Q: How does a nanobody grip a patch that mixes aromatic rings, exposed backbone and charges of both signs? That is the problem posed by this site on a glutaredoxin domain-containing protein from Arcella intermedia.

The target sequence is: MTSPDSFIQETLNAHPVVVFSKSWCGYCTRVKGLFTKIGVTYHDVDLEKVSNGSGIQQTLKKMTGQSTVPSVWIGKKFVGGCDDTHRLHSNGKLKELLQNAQVSSNL

The starting nanobody is: QVQLQESGGGLVQPGGSLRLSCAASGSVSSDDFMGWYRQAPGKQREPVAISDDPDFRRYAEPVKGRFTISRDNAQNKVYLQMNSLKPEDTAVYYCWLEREGEPERSWGQGTQVTVSS

Structure prediction before any mutation:
Amino acid sequence: MTSPDSFIQETLNAHPVVVFSKSWCGYCTRVKGLFTKIGVTYHDVDLEKVSNGSGIQQTLKKMTGQSTVPSVWIGKKFVGGCDDTHRLHSNGKLKELLQNAQVSSNL
Amino acid sequence: QVQLQESGGGLVQPGGSLRLSCAASGSVSSDDFMGWYRQAPGKQREPVAISDDPDFRRYAEPVKGRFTISRDNAQNKVYLQMNSLKPEDTAVYYCWLEREGEPERSWGQGTQVTVSS
Repeated sequence: MTSPDSFIQETLNAHPVVVFSKSWCGYCTRVKGLFTKIGVTYHDVDLEKVSNGSGIQQTLKKMTGQSTVPSVWIGKKFVGGCDDTHRLHSNGKLKELLQNAQVSSNL
Repeated sequence: QVQLQESGGGLVQPGGSLRLSCAASGSVSSDDFMGWYRQAPGKQREPVAISDDPDFRRYAEPVKGRFTISRDNAQNKVYLQMNSLKPEDTAVYYCWLEREGEPERSWGQGTQVTVSS
């Protein structure tokens, strides 16, 4: 049984773009839609399907101060939620984050 | 501080139709998600449909092709058109509102839908 801390670190190490989400979260679907639209491959972690999803969410809150989903991570750095990600997209900073993480996109 | 009020439930025969309505009082952004959950007796509350403005719509598998969600942002209302109703659609239908950054959804009081001969 992997601890929440270990699970998060392993996931972030393995995937340059990670979205921690829940299945019927509208904002989770919206931010995933943005990544699909701009051609970004992302790894989705459904907190309702993984072992100890509540523990993982609590750990993400301790790490970031954000208790809600989506929790968006690029290059192991916390980006924020859906609004945060869209804001970075609209001001051009999302492109920079993706490039710094060596992530292909249509941007 | 948003209050949600459902209406349009009732008794209908199998194959029939109903249209549910939900009115939100208070401030609701067009970017917020509104939708419907339902709860049958002895079962957990389950999702039915979700919508935002401008174009996102998602339906649970058991209702695809039979139910249609629509939204009137000018009146802060969401609707659920339910066609080809089946006895297994019998449930209390709850309107809900999801706003980003809020850990809890806002819920209505529910409206009973009963599909029976």

A: In general, rings need nonpolar cover, backbone needs well-aimed hydrogen bonds, and charges need compatible neighbours. Here, every structure and every shift in binding is a prediction, not a measurement. Residues are numbered sequentially along each chain, not by an antibody scheme.

Q: In the binder's CDR3, G101 only grazes target T68. What does G101→H do?

A: Computed binding goes up, and this mutant becomes the current lead. H101 hydrogen bonds to target D83, while binder P103 settles against T68. The histidine probably helps by reaching a polar partner that glycine cannot.

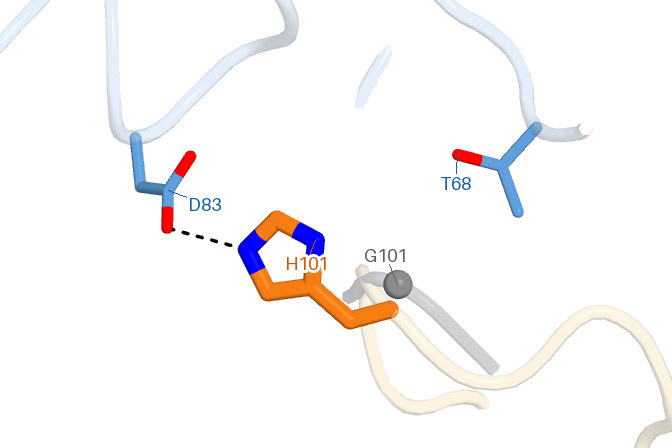
G101→H is shown near target T68 and D83, with the old residue in gray, the new side chain in orange and target residues in blue. Here and below, any dashes link polar atoms that lie close in one sampled model; the text counts only contacts that most of the models share.

Q: Next door, binder E100 lies against target Y27, C82 and D83. Its backbone hydrogen bonds to Y27, it bonds to the backbone of the other two, and its charge sits near the negative D83. What about E100→R?

A: It scores below the current lead and is dropped. The mutant has no reliable modelled placement, so its contacts are unknown. Glutamate's bonds to the target backbone may be worth more than relief from the nearby like charge.

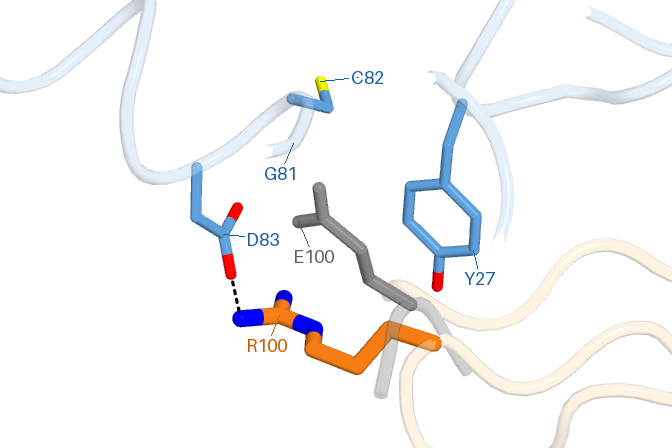
E100→R is shown with target Y27, G81, C82 and D83.

Q: In CDR2, binder R58 rests on target W24 and hydrogen bonds to the backbone of S23, while binder Y59 just brushes W24. How do R58→I and Y59→A fare together?

A: The pair ranks far lower, and its position on the target is uncertain. Losing the long, polar side chain at 58 or the ring at 59 could be responsible, but this mutant cannot separate the two.

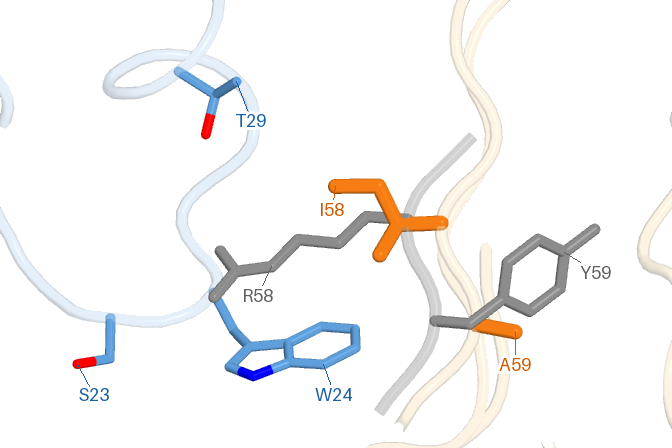
R58→I and Y59→A appear with target S23, W24 and T29.

Q: Binder I50, in CDR2, also lies against target W24. What if I50→V is combined with E100→R, at the contact with target Y27, C82 and D83?

A: The modelled interaction gets weaker, and no dependable arrangement emerges. Since E100→R is unfavourable alone, the result says little about the smaller valine.

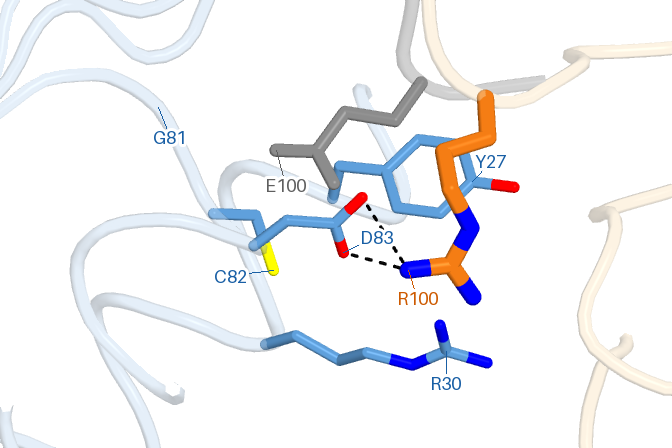
E100→R is drawn with target Y27, R30, G81, C82 and D83.

Q: What happens with R58→K, where the binder's arginine meets target S23 and W24?

A: Computed binding is essentially unchanged, so the current lead keeps R58. Lysine makes the same bond to the S23 backbone and also leans on W24, which suggests that either long, positively tipped side chain can serve.

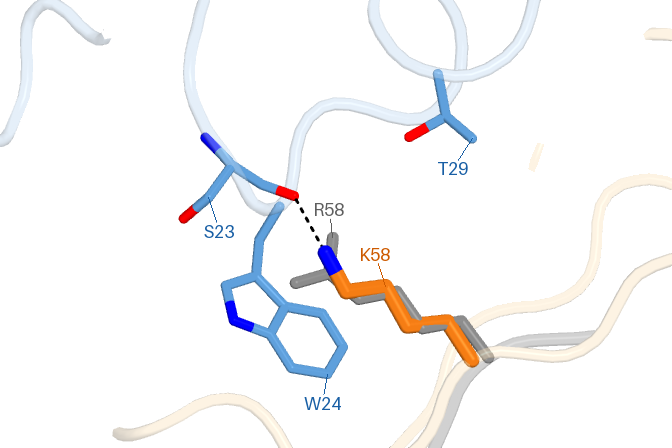
R58→K is shown alongside target S23, W24 and T29.

Q: Binder F56, in CDR2, sits against target T29. How does F56→R compare?

A: It ranks about level and is not kept. The arginine finds no lasting partner, and two hydrogen bonds disappear, from the binder's D31 backbone to target R30 and from binder D32 to target Y27. These contacts may contribute little, or something unseen may offset their loss.

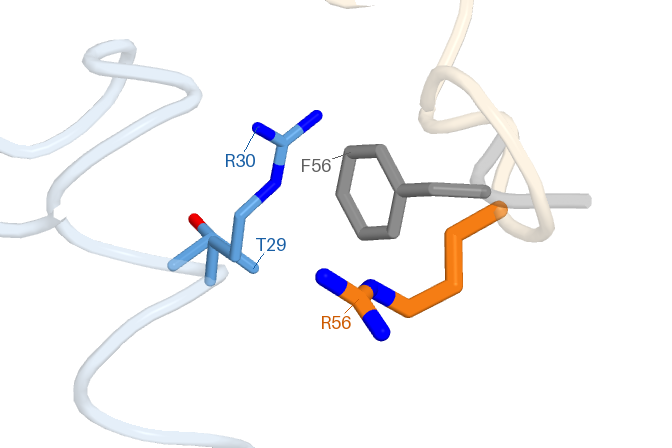
F56→R appears with target T29 and R30.

Q: In CDR1, the backbone of binder D31 hydrogen bonds to target Y27 and R30. What comes of D31→N plus E100→L, which replaces the glutamate beside target Y27, C82 and D83?

A: This mutant is predicted to bind more weakly, with no trustworthy structure to inspect. Leucine's side chain, like arginine's, cannot accept hydrogen bonds from the target backbone. That could explain the decline, although D31→N may share the blame.

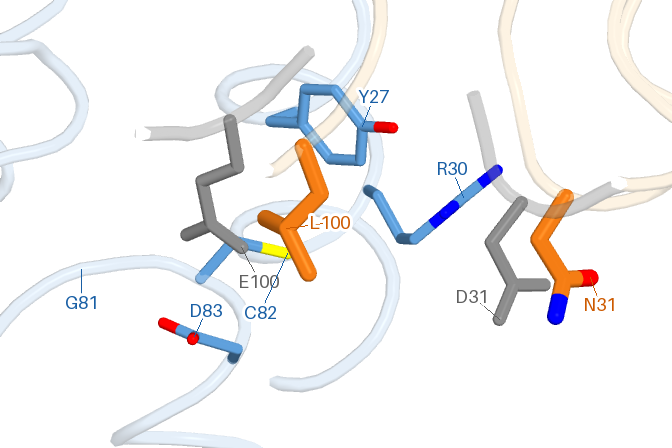
E100→L and D31→N are shown with target Y27, R30, G81, C82 and D83.

Q: And Y59→F, where the binder's tyrosine makes only glancing contact with target W24?

A: There is no appreciable change in rank, and Y59 stays. Phenylalanine skims W24 just as lightly, so the hydroxyl seems dispensable.

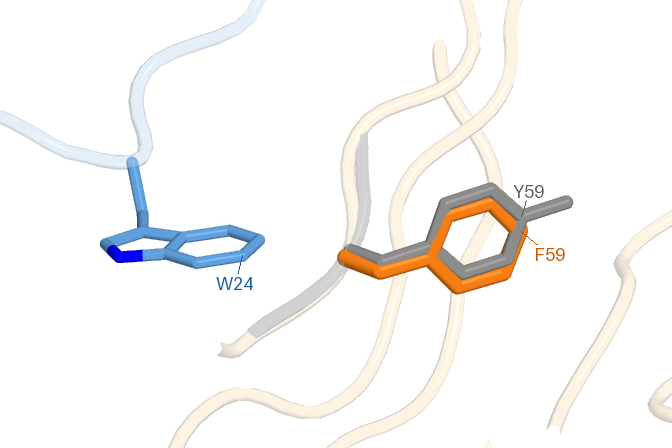
Y59→F is drawn beside target W24.

Q: Binder P54, in CDR2, has no persistent target contact, and R99, in CDR3, hardly reaches target Y27. What do P54→G and R99→L do together?

A: The modelled interaction gets stronger, and both substitutions enter the current lead. G54 remains out of steady contact and L99 still only brushes Y27. Elsewhere, binder D31 trades its backbone bond to target R30 for a salt bridge, and binder D32 loses its hydrogen bond to Y27. An indirect adjustment of the loops is plausible, but neither substitution can be credited alone.

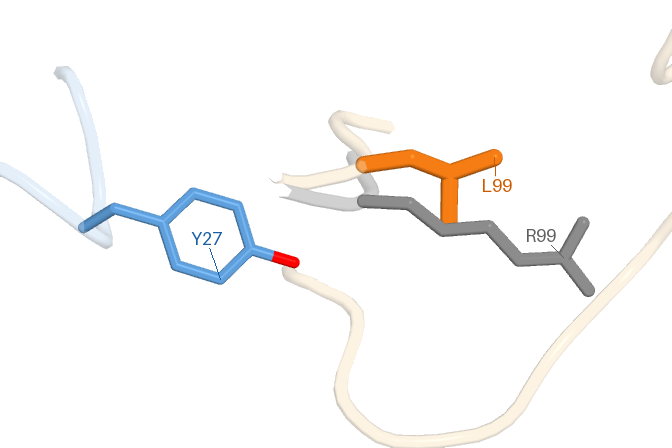
R99→L is shown next to target Y27.

Q: Binder F33, in CDR1, nestles against target G26, Y27 and R30. What is the effect of F33→D?

A: Computed binding goes down sharply, and the mutant cannot be placed with confidence. A small, charged side chain probably cannot replace the ring's broad contact with this helical stretch.

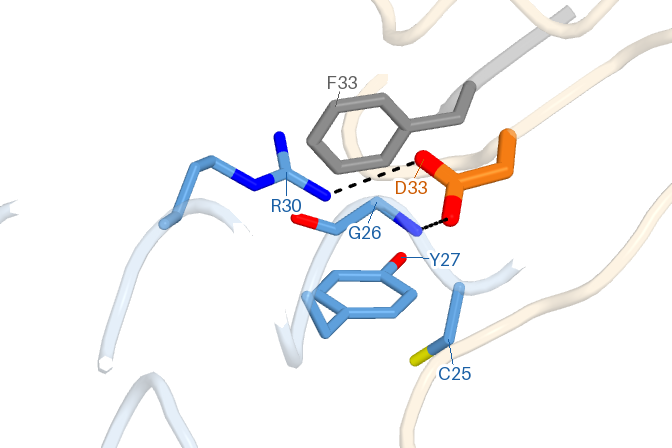
F33→D appears with target C25, G26, Y27 and R30.

Q: Binder D32, also in CDR1, now only skims target Y27. Where does D32→N rank?

A: It ranks higher and is carried forward. Asparagine touches Y27 just as faintly, so the contacts do not explain why removing this negative charge helps.

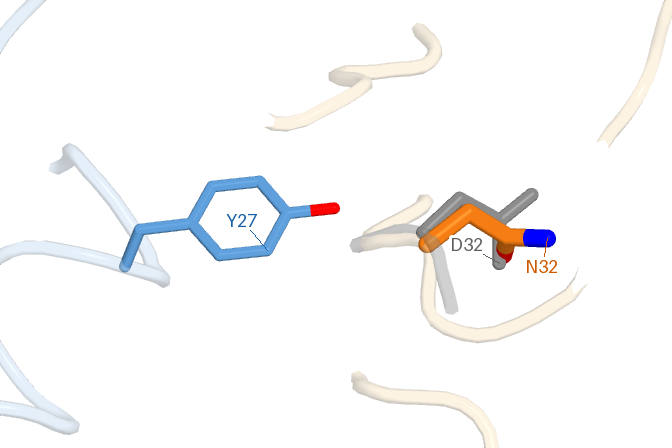
D32→N is drawn with target Y27.

Q: On that background, what about F33→D with R58→K? The old ring covers target G26, Y27 and R30, and the old arginine meets S23 and W24.

A: The mutant scores far below the current lead. D33 touches Y27, bonds to the G26 backbone and forms a salt bridge with R30, while K58 keeps arginine's contacts. Binder F56 and E100 also gain contacts with target G26 and T68, respectively. However, binder D31 loses its bridge to R30, and binder E98 loses its hold on target C25 and G26. Given the single substitutions, F33→D is the likely cause.

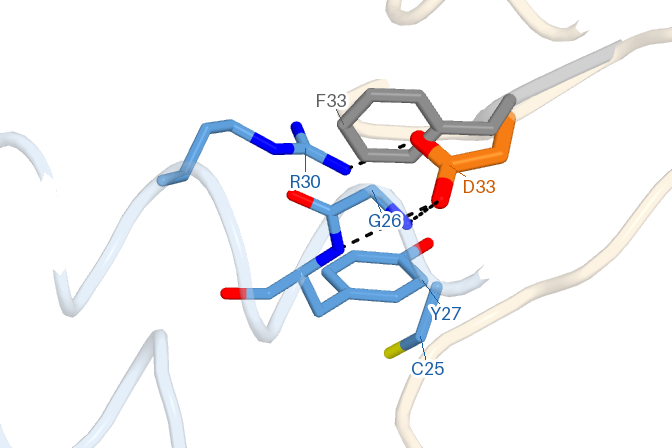
F33→D is shown among target C25, G26, Y27 and R30.

Q: Binder R105, in CDR3, hydrogen bonds to the backbone of target W24. What follows from R105→N?

A: This mutant is predicted to bind more tightly and becomes the current lead. N105 has no stable target contact, and the backbone bond from binder E98 to target Y27 is also lost. The contacts offer no explanation for the gain.

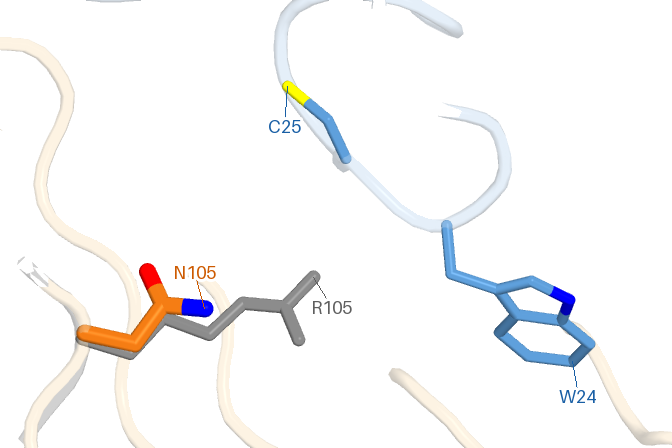
R105→N appears with target W24 and C25.

Q: With N105 in place, how do F33→D and R58→K fare, again replacing the ring on target G26, Y27 and R30 and the arginine on S23 and W24?

A: They rank far lower. K58 preserves the old contacts, and D33 meets Y27 and pairs with R30. Binder E100 gains a backbone bond to target T68, and binder H101 leans on D83, but D31 and E98 suffer the same losses as before. The new aspartate may simply take R30 away from D31.

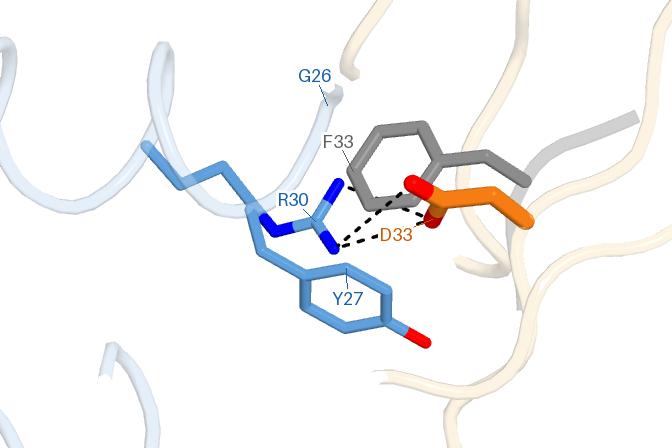
F33→D is drawn against target G26, Y27 and R30.

Q: And F33→D alone in this lead, at the same contact with target G26, Y27 and R30?

A: The modelled interaction gets much weaker, so the drop does not require R58→K. D33 again touches Y27 and bridges to R30, and binder E100 bonds to T68, while the D31 and E98 losses recur. A new salt bridge apparently cannot repay the loss of the ring and those neighbouring contacts.

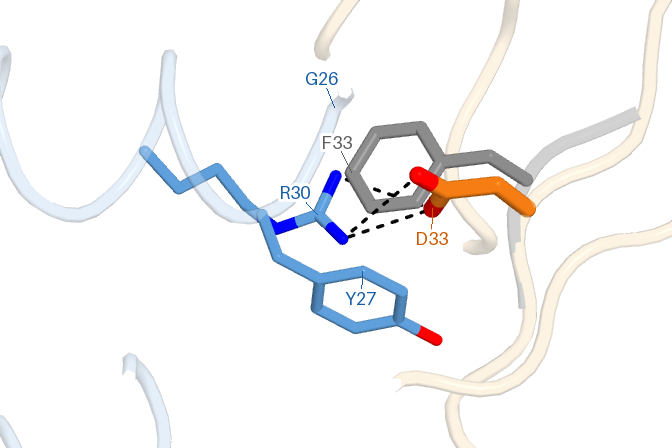
F33→D is shown with target G26, Y27 and R30.

Q: Binder D31 has a backbone hydrogen bond to target Y27 and a salt bridge with R30. What does D31→K do?

A: Computed binding goes down, and D31 is retained. Lysine makes neither interaction and merely grazes Y27. A positive side chain is presumably a poor neighbour for the positive R30.

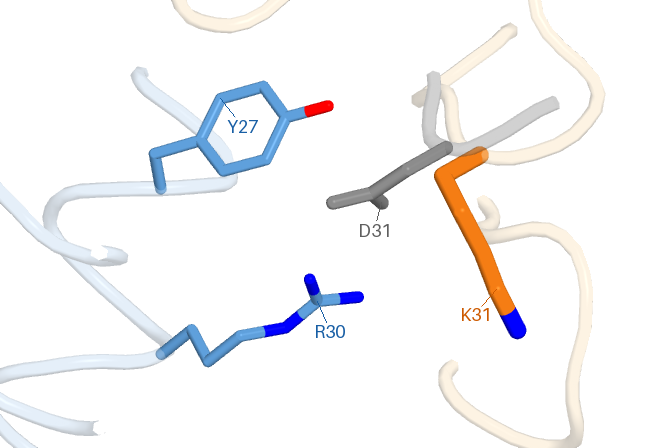
D31→K appears beside target Y27 and R30.

Q: What about F33→L, which puts a different nonpolar side chain where the binder's ring meets target G26, Y27 and R30?

A: It scores far below the current lead. Leucine keeps G26 and Y27 but misses R30, and binder E98 loses contact with target C25. New contacts from binder R58, E98 and H101 to target T29, Y27 and D83, respectively, do not compensate. Taken with the aspartate results, this suggests that the ring's size and flat shape matter, beyond its being nonpolar.

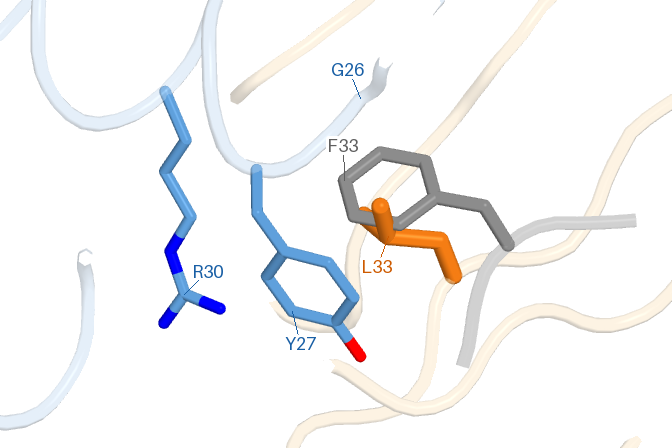
F33→L is drawn with target G26, Y27 and R30.

Q: Which design ranks highest overall?

A: The one carrying D32→N, P54→G, R99→L, G101→H and R105→N. It scores far above the start, and its interface is predicted with moderate confidence.

Its sequence is: QVQLQESGGGLVQPGGSLRLSCAASGSVSSDNFMGWYRQAPGKQREPVAISDDGDFRRYAEPVKGRFTISRDNAQNKVYLQMNSLKPEDTAVYYCWLELEHEPENSWGQGTQVTVSS

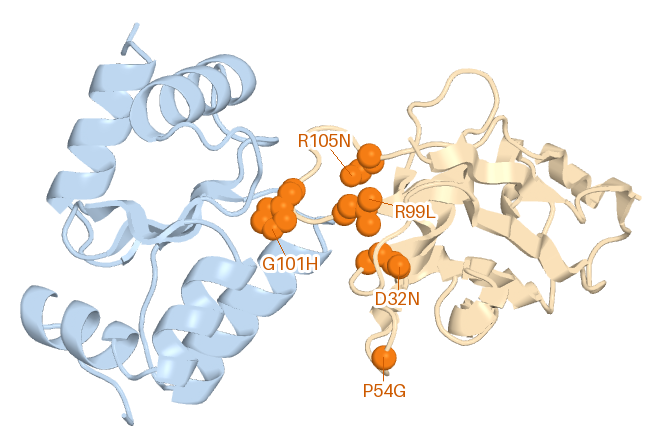
The whole final complex is shown with the target in pale blue, the binder in pale orange and the side chains that differ from the start as orange spheres.

Q: What does this target want from a binder?

A: The predictions favor phenylalanine at binder position 33, spanning target G26, Y27 and R30, with aspartate at 31 pairing with R30. They favor glutamate at 100 against the backbone of target C82 and D83, and histidine at 101 reaching D83. At 58, arginine or lysine suits target S23 and W24.

Binder P47, I50 and A60 also surround W24, D52 pairs with R30, and E98 meets C25, G26 and Y27, though no substitution isolates their worth. Position 56 tolerates arginine, and 59 tolerates phenylalanine. At the margins, the predictions prefer asparagine at 32 and 105, and G54 with L99, for reasons that remain unclear.

They argue against aspartate or leucine at 33, a positive charge at 31 or 100, and shortening 58 and 59 together. Even a substitution that adds a salt bridge can lower computed binding when it costs the contacts around it.